# Antibody Fv variants against a thioesterase domain-containing protein

The target is a thioesterase domain-containing protein, with the sequence: MAERESRPLAWLGIETVKAGRGEVALEMEGRPDFADGDRIHRGFLAVLAQSALEGAIAADAVPGQAASGFDLQCNFTGVARAGERLRAVARVVHSGRRTALAECTITGPQGRLIGTATATFQPAEADG

The starting Fv, with heavy (H:) and light (L:) chains each numbered sequentially, is: VH: QVQLVQSGAEVKKPGASVKVSCKASGYTFTDYLMNWVRQAPGQGLEWIGWINPNTGSTKYNEKFKGRVTMTRDTSISTAYMELSRLRSDDTAVYYCATTKIFPFLYLEYWGQGTLVTVSS VL: DIQMTQSPSSLSASVGDRVTITCKASQNINDAVAWFQQKPGKAPKALIYSADRLLSGVPSRFSGSGSGTDFTLTISSLQPEDFATYYCQQYWDKPWTFGQGTKLEIK

Folding the sequences together gives this model.
């Protein structure tokens, strides 16, 4: 199985809190240095979402089979504020030979909705 | 290659504290959670908690709350677990353990274990 | 806390036998199960993660299956070095918990 260290996740303090086949949950503190004023910059929310989506795909994949993401679409309907602990839950919705689709929901404290994301992935040639 | 090397066996009296160390090599220490697990003689395995070596944040099993403290020194890639107010039923082998594969949380790499004996 | 109930507690078998050990979770834990082998005086050694994924360097006679609440570890043709204690572990929700173990002995 090809293994990859994920240094951006460690730098951002993104932690896995749950991982099963086709489903992961990640958490991240909304650090003040991520914020424009008191609002967390949406780019950091996008990294959190992408990480969860990639995690869900990785947790679903056959060992040794990698997948490459080729889009990320986010809809941010709420605001994440500095000091809040943020949670991203991602699930694989479809897993086929040519494409996989995953969805992610980002929430704040008490499950307050911040946004959703989707991404599509294409299996790369495995064992490489 | 990944190695976790723990401090040596300790004998303690009830009421004392013990601090076990775990030195990591063969990977980037701050990138992965460090877990602590214990095993009483002839018994099964019990998770104590973890520390994020990058941030210093911890999560403890509620069974040990108020008695366990996990710390680390990133300059020497070493994690520590201190258990206070020891009782005879804390006699166990204490292991550090980690995993390297995102997003999985199973305990892949283990230290050799540190026997802590608590006796009157 | 999620309870992991292993069965049997001990098992006697001969070299060449097929052995199955089961683990039942007190709630749905998806596939977040690992299996470990432990020999006396040694740390546990991981064999399987995600219920059915074999770790590198683990012999192919080991396999796992299950999802949800019921999980199995199978050794297809027992070898002399396989006599040990086996544990399942869930990593779905904290605290991580282990089965009580299955001691596999020579018949």
């Amino acid at each position: 199985m090809a293994e990859r260290e994920s240094r951006p996740l460690a730098w951002l303090g993104i932690e896995t809190v749950k991982a099963g086949r086709g489903e992961v949950a990640l958490e991240m503190e909304g650090r003040p240095d991520f914020a424009d004023g008191d609002r967390i910059h949406r780019g950091f929310l996008a990294v959190l979402a992408q990480s969860a989506l990639e995690g869900a795909i990785a947790a679903d994949a056959v060992p040794g089979q990698a997948a490459s993401g080729f889009d990320l679409q986010c809809n941010f309907t709420g605001v994440a504020r500095a000091g809040e602990r943020l949670r991203a839950v991602a699930r694989v919705v479809h897993s086929g030979r040519r494409t996989a689709l995953a969805e992610c929901t980002i929430t704040g404290p008490q499950g307050r909705l911040i946004g959703t994301a989707t991404a599509t992935f294409q299996p790369a040639e495995a064992d490489g | 290659q990944v190695q976790l090397v723990q401090s040596g066996a300790e004998v303690k009296k009830p009421g004392a504290s013990v601090k076990v160390s775990c030195k990591a090599s063969g990977y980037t220490f701050t990138d992965y959670l460090m877990n602590w697990v214990r095993q009483a003689p002839g018994q099964g395995l019990e998770w104590i908690g973890w520390i994020n070596p990058n941030t210093g944040s911890t999560k403890y099993n509620e069974k040990f709350k108020g008695r366990v403290t996990m710390t680390r020194d990133t300059s020497i890639s070493t994690a520590y677990m201190e258990l206070s107010r020891l009782r005879s039923d804390d006699t166990a082998v204490y292991y550090c353990a980690t995993t390297k594969i995102f997003p999985f949380l199973y305990l892949e790499y283990w230290g050799q274990g540190t026997l802590v004996t608590v006796s009157s | 806390d999620i309870q992991m109930t292993q069965s049997p507690s001990s098992l006697s078998a001969s070299v060449g036998d097929r052995v199955t050990i089961t683990c039942k979770a007190s709630q749905n834990i998806n596939d977040a199960v690992a299996w470990f082998q432990q020999k006396p005086g040694k740390a546990p050694k991981a064999l399987i993660y995600s219920a059915d994924r074999l770790l590198s360097g683990v012999p192919s006679r080991f396999s796992g299956s299950g999802s949800g609440t019921d999980f199995t570890l199978t050794i297809s043709s027992l070898q002399p070095e396989d006599f040990a204690t086996y544990y399942c572990q869930q990593y779905w929700d904290k605290p991580w918990t282990f089965g009580q173990g299955t001691k596999l002995e020579i018949k």

All structures and effects on binding described here are computed predictions, not measurements.

## H:T55N + L:A32V + L:K94M

The mutant H:T55N + L:A32V + L:K94M gives a large predicted loss against the starting design, which remains the current lead. All three positions touch the target only lightly. H:Thr55 grazes target Glu15, whereas the asparagine grazes Gly13. Methionine gives up the faint contact of L:Lys94 with Val17, and the valine replacing L:Ala32 brushes Gly20 as well as Ala19.

Next door, L:Asp31 stops packing on Gly20. The branched valine may crowd this spot, but such small changes do not readily explain so large a drop.

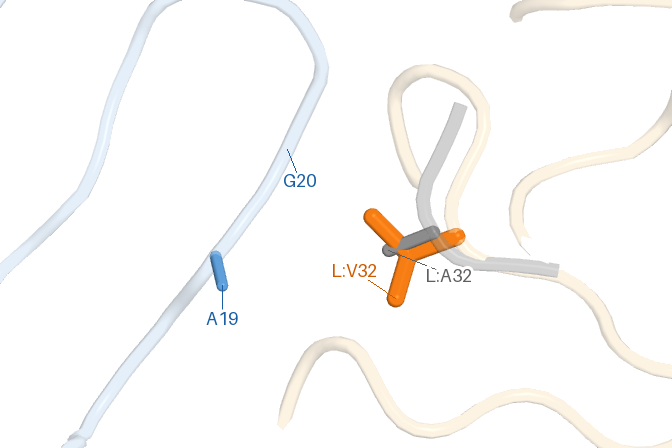
L:A32V beside target Ala19 and Gly20, with the old side chain in gray, the new one in orange and target residues in blue. These views use one predicted model apiece and draw its polar contacts as dashes; the description keeps to bonds found in a majority of the models.

## H:L105R + L:N30T

With H:L105R + L:N30T, predicted affinity decreases sharply. In the current lead, H:Leu105 of CDR-H3 packs on target Thr16, while L:Asn30 of CDR-L1 rests on Gly20 and hydrogen-bonds to the Arg21 backbone.

The mutant cannot be placed on the target with confidence, so its contacts are unknown. Putting a long, charged arginine at a packing site could be costly, as could shortening the asparagine's reach, and the two effects cannot be separated.

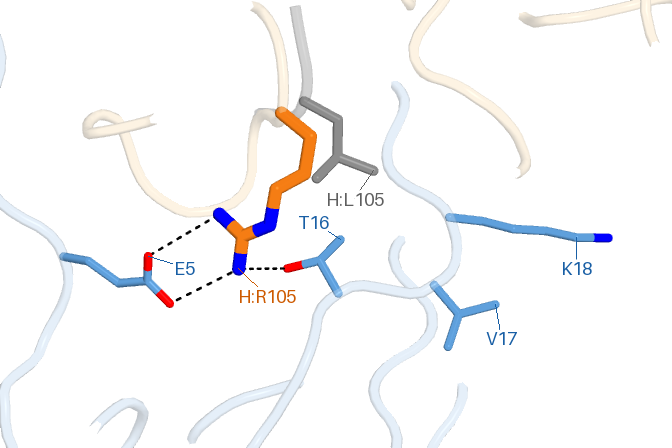
H:L105R with target Glu5, Thr16, Val17 and Lys18.

## H:F102N + L:R53Y

Combining H:F102N and L:R53Y brings a predicted loss. H:Phe102 lies against target Leu9, Leu26 and Gly55, a nonpolar patch well suited to a ring, and the small, polar asparagine finds no stable contact there.

In CDR-L2, tyrosine keeps the packing of L:Arg53 on Pro63 and removes a positive charge near target Arg21, but it gives up hydrogen bonds to the backbone of Ala59 and Ala61. L:Asp31 also leaves Gly20. Any electrostatic relief seems too small to pay for these losses.

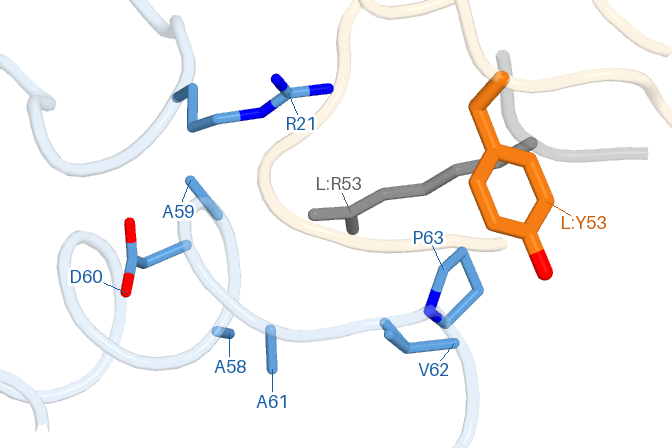
L:R53Y with target Arg21 and the stretch from Ala58 to Pro63.

## H:N54G + H:P103F

Predicted affinity is essentially unchanged by H:N54G + H:P103F, and the current lead stays. Glycine removes the hydrogen bond from H:Asn54, in CDR-H2, to the backbone of target Ala10. H:Pro103 packs on Val24, Gly55 and Ala59; the phenylalanine keeps Val24 and Gly55 only.

The Fv shifts on the target, and H:Phe102 trades its packing on Gly55 for a backbone hydrogen bond to Thr16. The larger ring appears to be accommodated by rearrangement, with no net benefit for the pair.

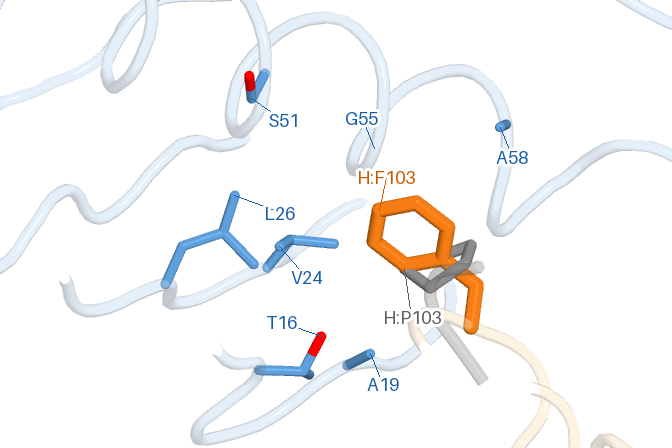
H:P103F among target Thr16, Ala19, Val24, Leu26, Ser51, Gly55 and Ala58.

## H:S57D + L:D31E

A predicted loss follows from H:S57D + L:D31E. The hydrogen bond from H:Ser57 to target Glu15 disappears, and the aspartate has no lasting partner. L:Asp31 packs on Gly20 and Arg21, forms a salt bridge with Arg21 and hydrogen-bonds to its backbone. Glutamate, with the same charge and one more methylene, retains only the packing on Arg21, suggesting that length matters here.

New contacts do not make up the difference: H:Trp50 packs on Glu15, L:Lys94 forms a salt bridge with it, and L:Arg53 bonds to the Asp60 backbone.

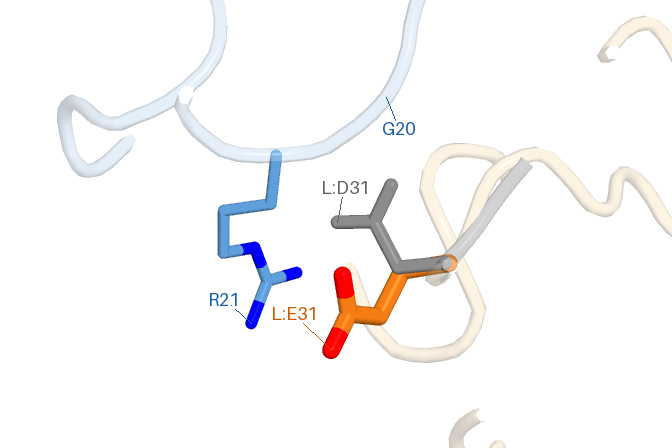
L:D31E next to target Gly20 and Arg21.

## H:I101N + L:A32I

The pair H:I101N + L:A32I lowers predicted affinity. Neither isoleucine nor asparagine at H:101 engages the target consistently. At L:32, isoleucine packs on target Ala19 and Gly20, where alanine only grazes Ala19, and H:Pro103 gains a backbone hydrogen bond to Thr16.

The neighbors pay, however. L:Asn30 and L:Asp31 both come off Gly20, and L:Asn30 loses its bond to the Arg21 backbone. Extra bulk at L:32 plausibly pushes CDR-L1 away from this target loop.

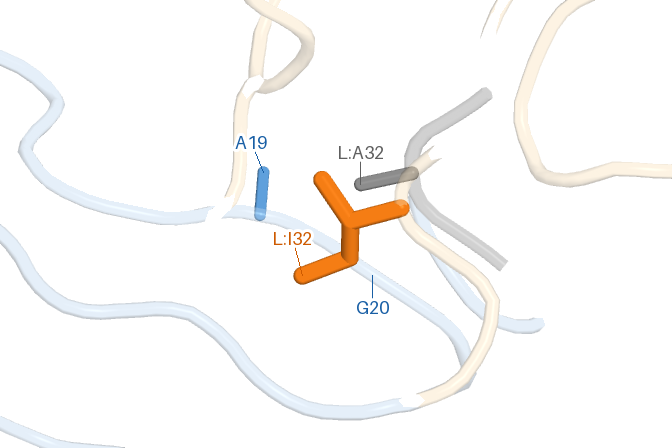
L:A32I against target Ala19 and Gly20.

## L:N30T + L:Y91D

The predicted loss for L:N30T + L:Y91D is large. Threonine only skims target Gly20 and Arg21, without the packing or backbone hydrogen bond of L:Asn30. In CDR-L3, L:Tyr91 touches Ala19 lightly and the aspartate makes no persistent contact. New packing of H:Phe102 on Glu54 does not compensate.

Both mutants carrying L:N30T fare badly, which casts suspicion on it, although swapping an aromatic ring for a charge at L:91 could also unsettle the binder's loops.

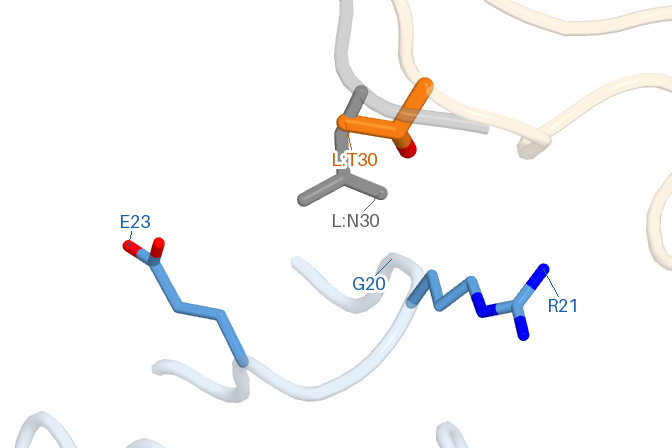
L:N30T near target Gly20, Arg21 and Glu23.

## H:N54Y + L:Y49W

H:N54Y + L:Y49W produces no appreciable predicted change and is not carried forward. Tyrosine at H:54 exchanges the hydrogen bond to target Ala10 for packing on Ala10 and Trp11. At framework position L:49, tryptophan packs on Met1, whereas the tyrosine grazes Pro63.

L:Ser50 gains a hydrogen bond to Arg21, while L:Asp31 loses Gly20 and L:Arg53 loses its bond to Ala59. These trades seem to cancel. Given the glycine result too, H:54 looks tolerant of very different sizes.

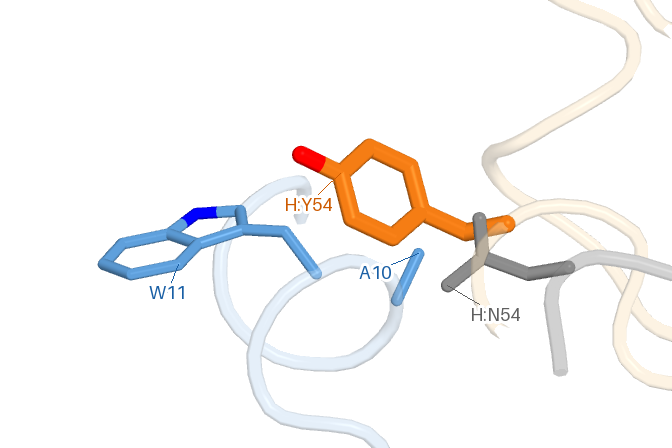
H:N54Y beside target Ala10 and Trp11.

## L:N30D + L:D52F

Predicted affinity decreases steeply with L:N30D + L:D52F. Aspartate at L:30 preserves the asparagine's packing on target Gly20 and its backbone hydrogen bond, and adds packing on Arg21. Phenylalanine at L:52 also packs on Arg21, but the salt bridge from L:Asp52 is gone, as is the contact of L:Asp31 with Gly20.

The missing bridge is the likelier culprit, though it is not tested alone. L:Asp52 may also help offset the positive charge of L:Arg53 so close to Arg21.

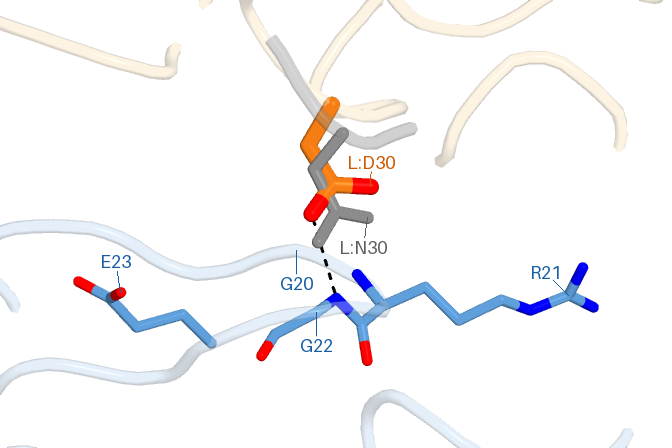
L:N30D with the target segment Gly20, Arg21, Gly22 and Glu23.

## H:K100L + H:I101R

H:K100L + H:I101R yields a predicted gain and becomes the current lead. Neither H:Lys100 nor H:Ile101 has a regular partner on the target. The leucine now brushes Ala2, Glu3 and Glu5, and the arginine brushes Glu3, while L:Asp31 loses its packing on Gly20.

Moving the positive charge along CDR-H3 may suit the target's acidic N-terminus, but no salt bridge appears, and these faint contacts explain the gain poorly.

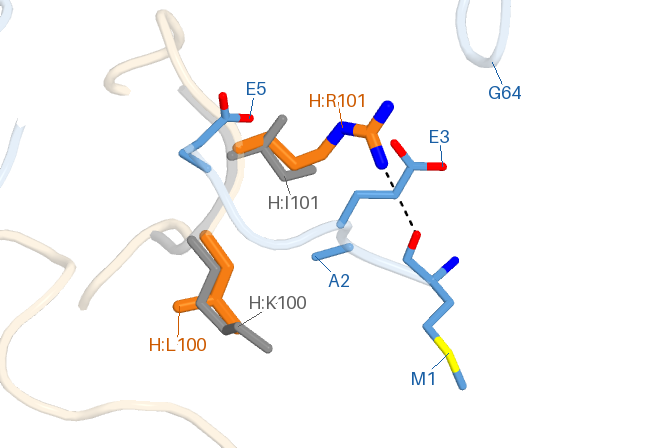
H:K100L and H:I101R with target Met1, Ala2, Glu3, Glu5 and Gly64.

## H:N52L + H:F102M

Adding H:N52L + H:F102M to the new lead causes a large predicted loss. In that lead, H:Asn52 hydrogen-bonds to target Glu15, and H:Phe102 packs on Glu5, Leu9, Leu26 and Gly55.

No reliable bound arrangement emerges for the mutant. Leucine's side chain cannot make the hydrogen bond, and flexible methionine may fill the patch less well than a flat ring. Either could be responsible.

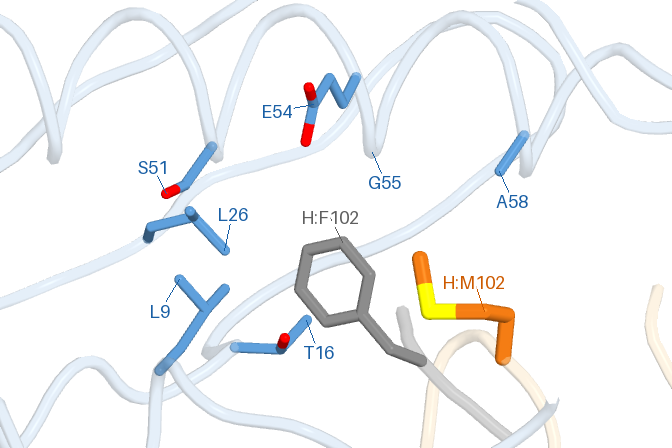
H:F102M with target Leu9, Thr16, Leu26, Ser51, Glu54, Gly55 and Ala58.

## H:N54S + H:S57E

Predicted affinity increases with H:N54S + H:S57E, and both replacements join the current lead. Serine packs on target Ala10, as H:Asn54 does in the preceding lead. Glutamate gives up the hydrogen bond from H:Ser57 to Glu15 and puts a like charge near it, which looks unfavorable in isolation.

The surrounding contacts reorganize, though. H:Lys59 forms a salt bridge with Glu15, H:Trp50 packs on it, and H:Asn52 switches its hydrogen bond from Glu15 to the Ala10 backbone. This new CDR-H2 network may outweigh both the repulsion and the lost packing of H:Leu105 on Val17 and L:Trp92 on Gly20. Since aspartate at H:57 is part of an earlier loss, negative charge there is no guarantee of benefit.

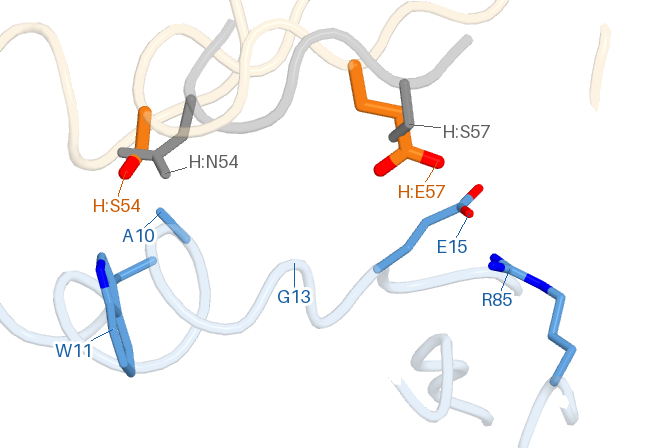
H:N54S and H:S57E with target Ala10, Trp11, Gly13, Glu15 and Arg85.

## L:D31W + L:A32V

For L:D31W + L:A32V, the result is a large predicted loss. Tryptophan spreads over target Gly20, Arg21 and Ala59, but sacrifices the salt bridge and backbone hydrogen bond that L:Asp31 makes with Arg21. Valine again only brushes Ala19 and Gly20.

L:Asn30 loses its packing on Gly20, and both it and L:Ser50 lose their hydrogen bonds to Arg21. Added bulk apparently cannot substitute for the polar network around this arginine.

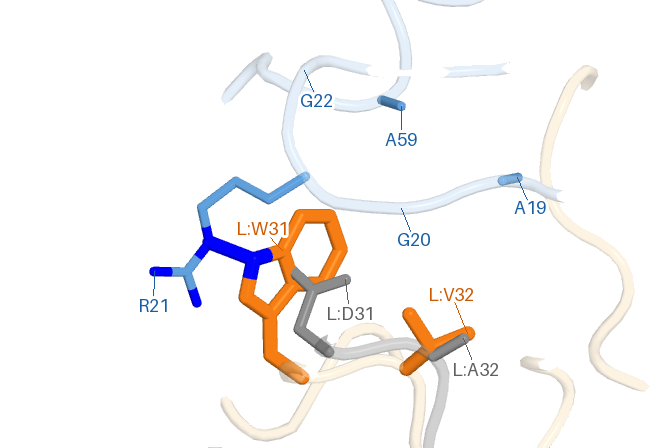
L:D31W and L:A32V with target Ala19, Gly20, Arg21, Gly22 and Ala59.

## H:L33A + H:F102Y + L:W96F

The mutant H:L33A + H:F102Y + L:W96F delivers a predicted gain and takes over as the current lead. Tyrosine keeps the packing of H:Phe102 on target Leu26 and Gly55, exchanges Leu9 for Ser6, Arg7 and Pro8, and hydrogen-bonds to the Ser51 backbone. Elsewhere, H:Glu57 gains a salt bridge with Arg85, and L:Lys94 bonds to the Thr16 backbone.

H:33 and L:96 make no sustained target contact before or after. A ring with an added hydroxyl is an attractive explanation, but the two smaller side chains could contribute by letting the loops settle differently.

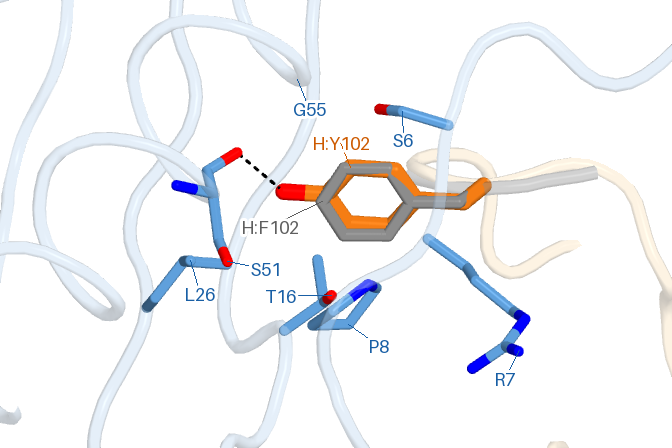
H:F102Y with target Ser6, Arg7, Pro8, Thr16, Leu26, Ser51 and Gly55.

## The final design

The best design carries H:L33A + H:N54S + H:S57E + H:K100L + H:I101R + H:F102Y + L:W96F. It shows a large predicted gain over the start, and its interface is modelled with confidence.

Its sequence is: VH: QVQLVQSGAEVKKPGASVKVSCKASGYTFTDYAMNWVRQAPGQGLEWIGWINPSTGETKYNEKFKGRVTMTRDTSISTAYMELSRLRSDDTAVYYCATTLRYPFLYLEYWGQGTLVTVSS VL: DIQMTQSPSSLSASVGDRVTITCKASQNINDAVAWFQQKPGKAPKALIYSADRLLSGVPSRFSGSGSGTDFTLTISSLQPEDFATYYCQQYWDKPFTFGQGTKLEIK

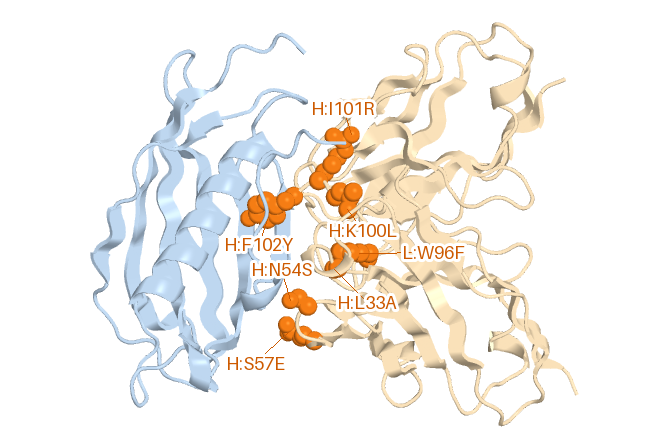
The final complex, with the target in pale blue, the binder in pale orange and side chains that differ from the start as orange spheres.

## What this target wants from a binder

Because every mutant combines replacements, preferences at single positions remain inferences. The predictions favor an aromatic ring at H:102 against target Leu26 and Gly55, with tyrosine also reaching the Ser51 backbone. Beside it, nonpolar H:Pro103, H:Phe104 and H:Leu105 cover Val24, Ala59 and Thr16 between them.

Around target Arg21, they favor short polar side chains: L:Asn30 and L:Ser50 for hydrogen bonds, and L:Asp31 and L:Asp52 for salt bridges. A small L:Ala32 seems to leave these room, while L:Arg53 holds the backbone of Ala59 and Ala61.

Elsewhere, the best model pairs opposite charges: H:Lys59 and L:Lys94 with Glu15, H:Glu57 with Arg85, H:Asp31 with Arg7, and L:Asp93 with Lys18. H:Asn52 supplies a hydrogen bond, and H:54 tolerates variety.

The changes to avoid, all found in mutants with predicted losses, are removing the ring at H:102, enlarging L:32, replacing either aspartate that pairs with Arg21, and introducing threonine at L:30, leucine at H:52 or arginine at H:105.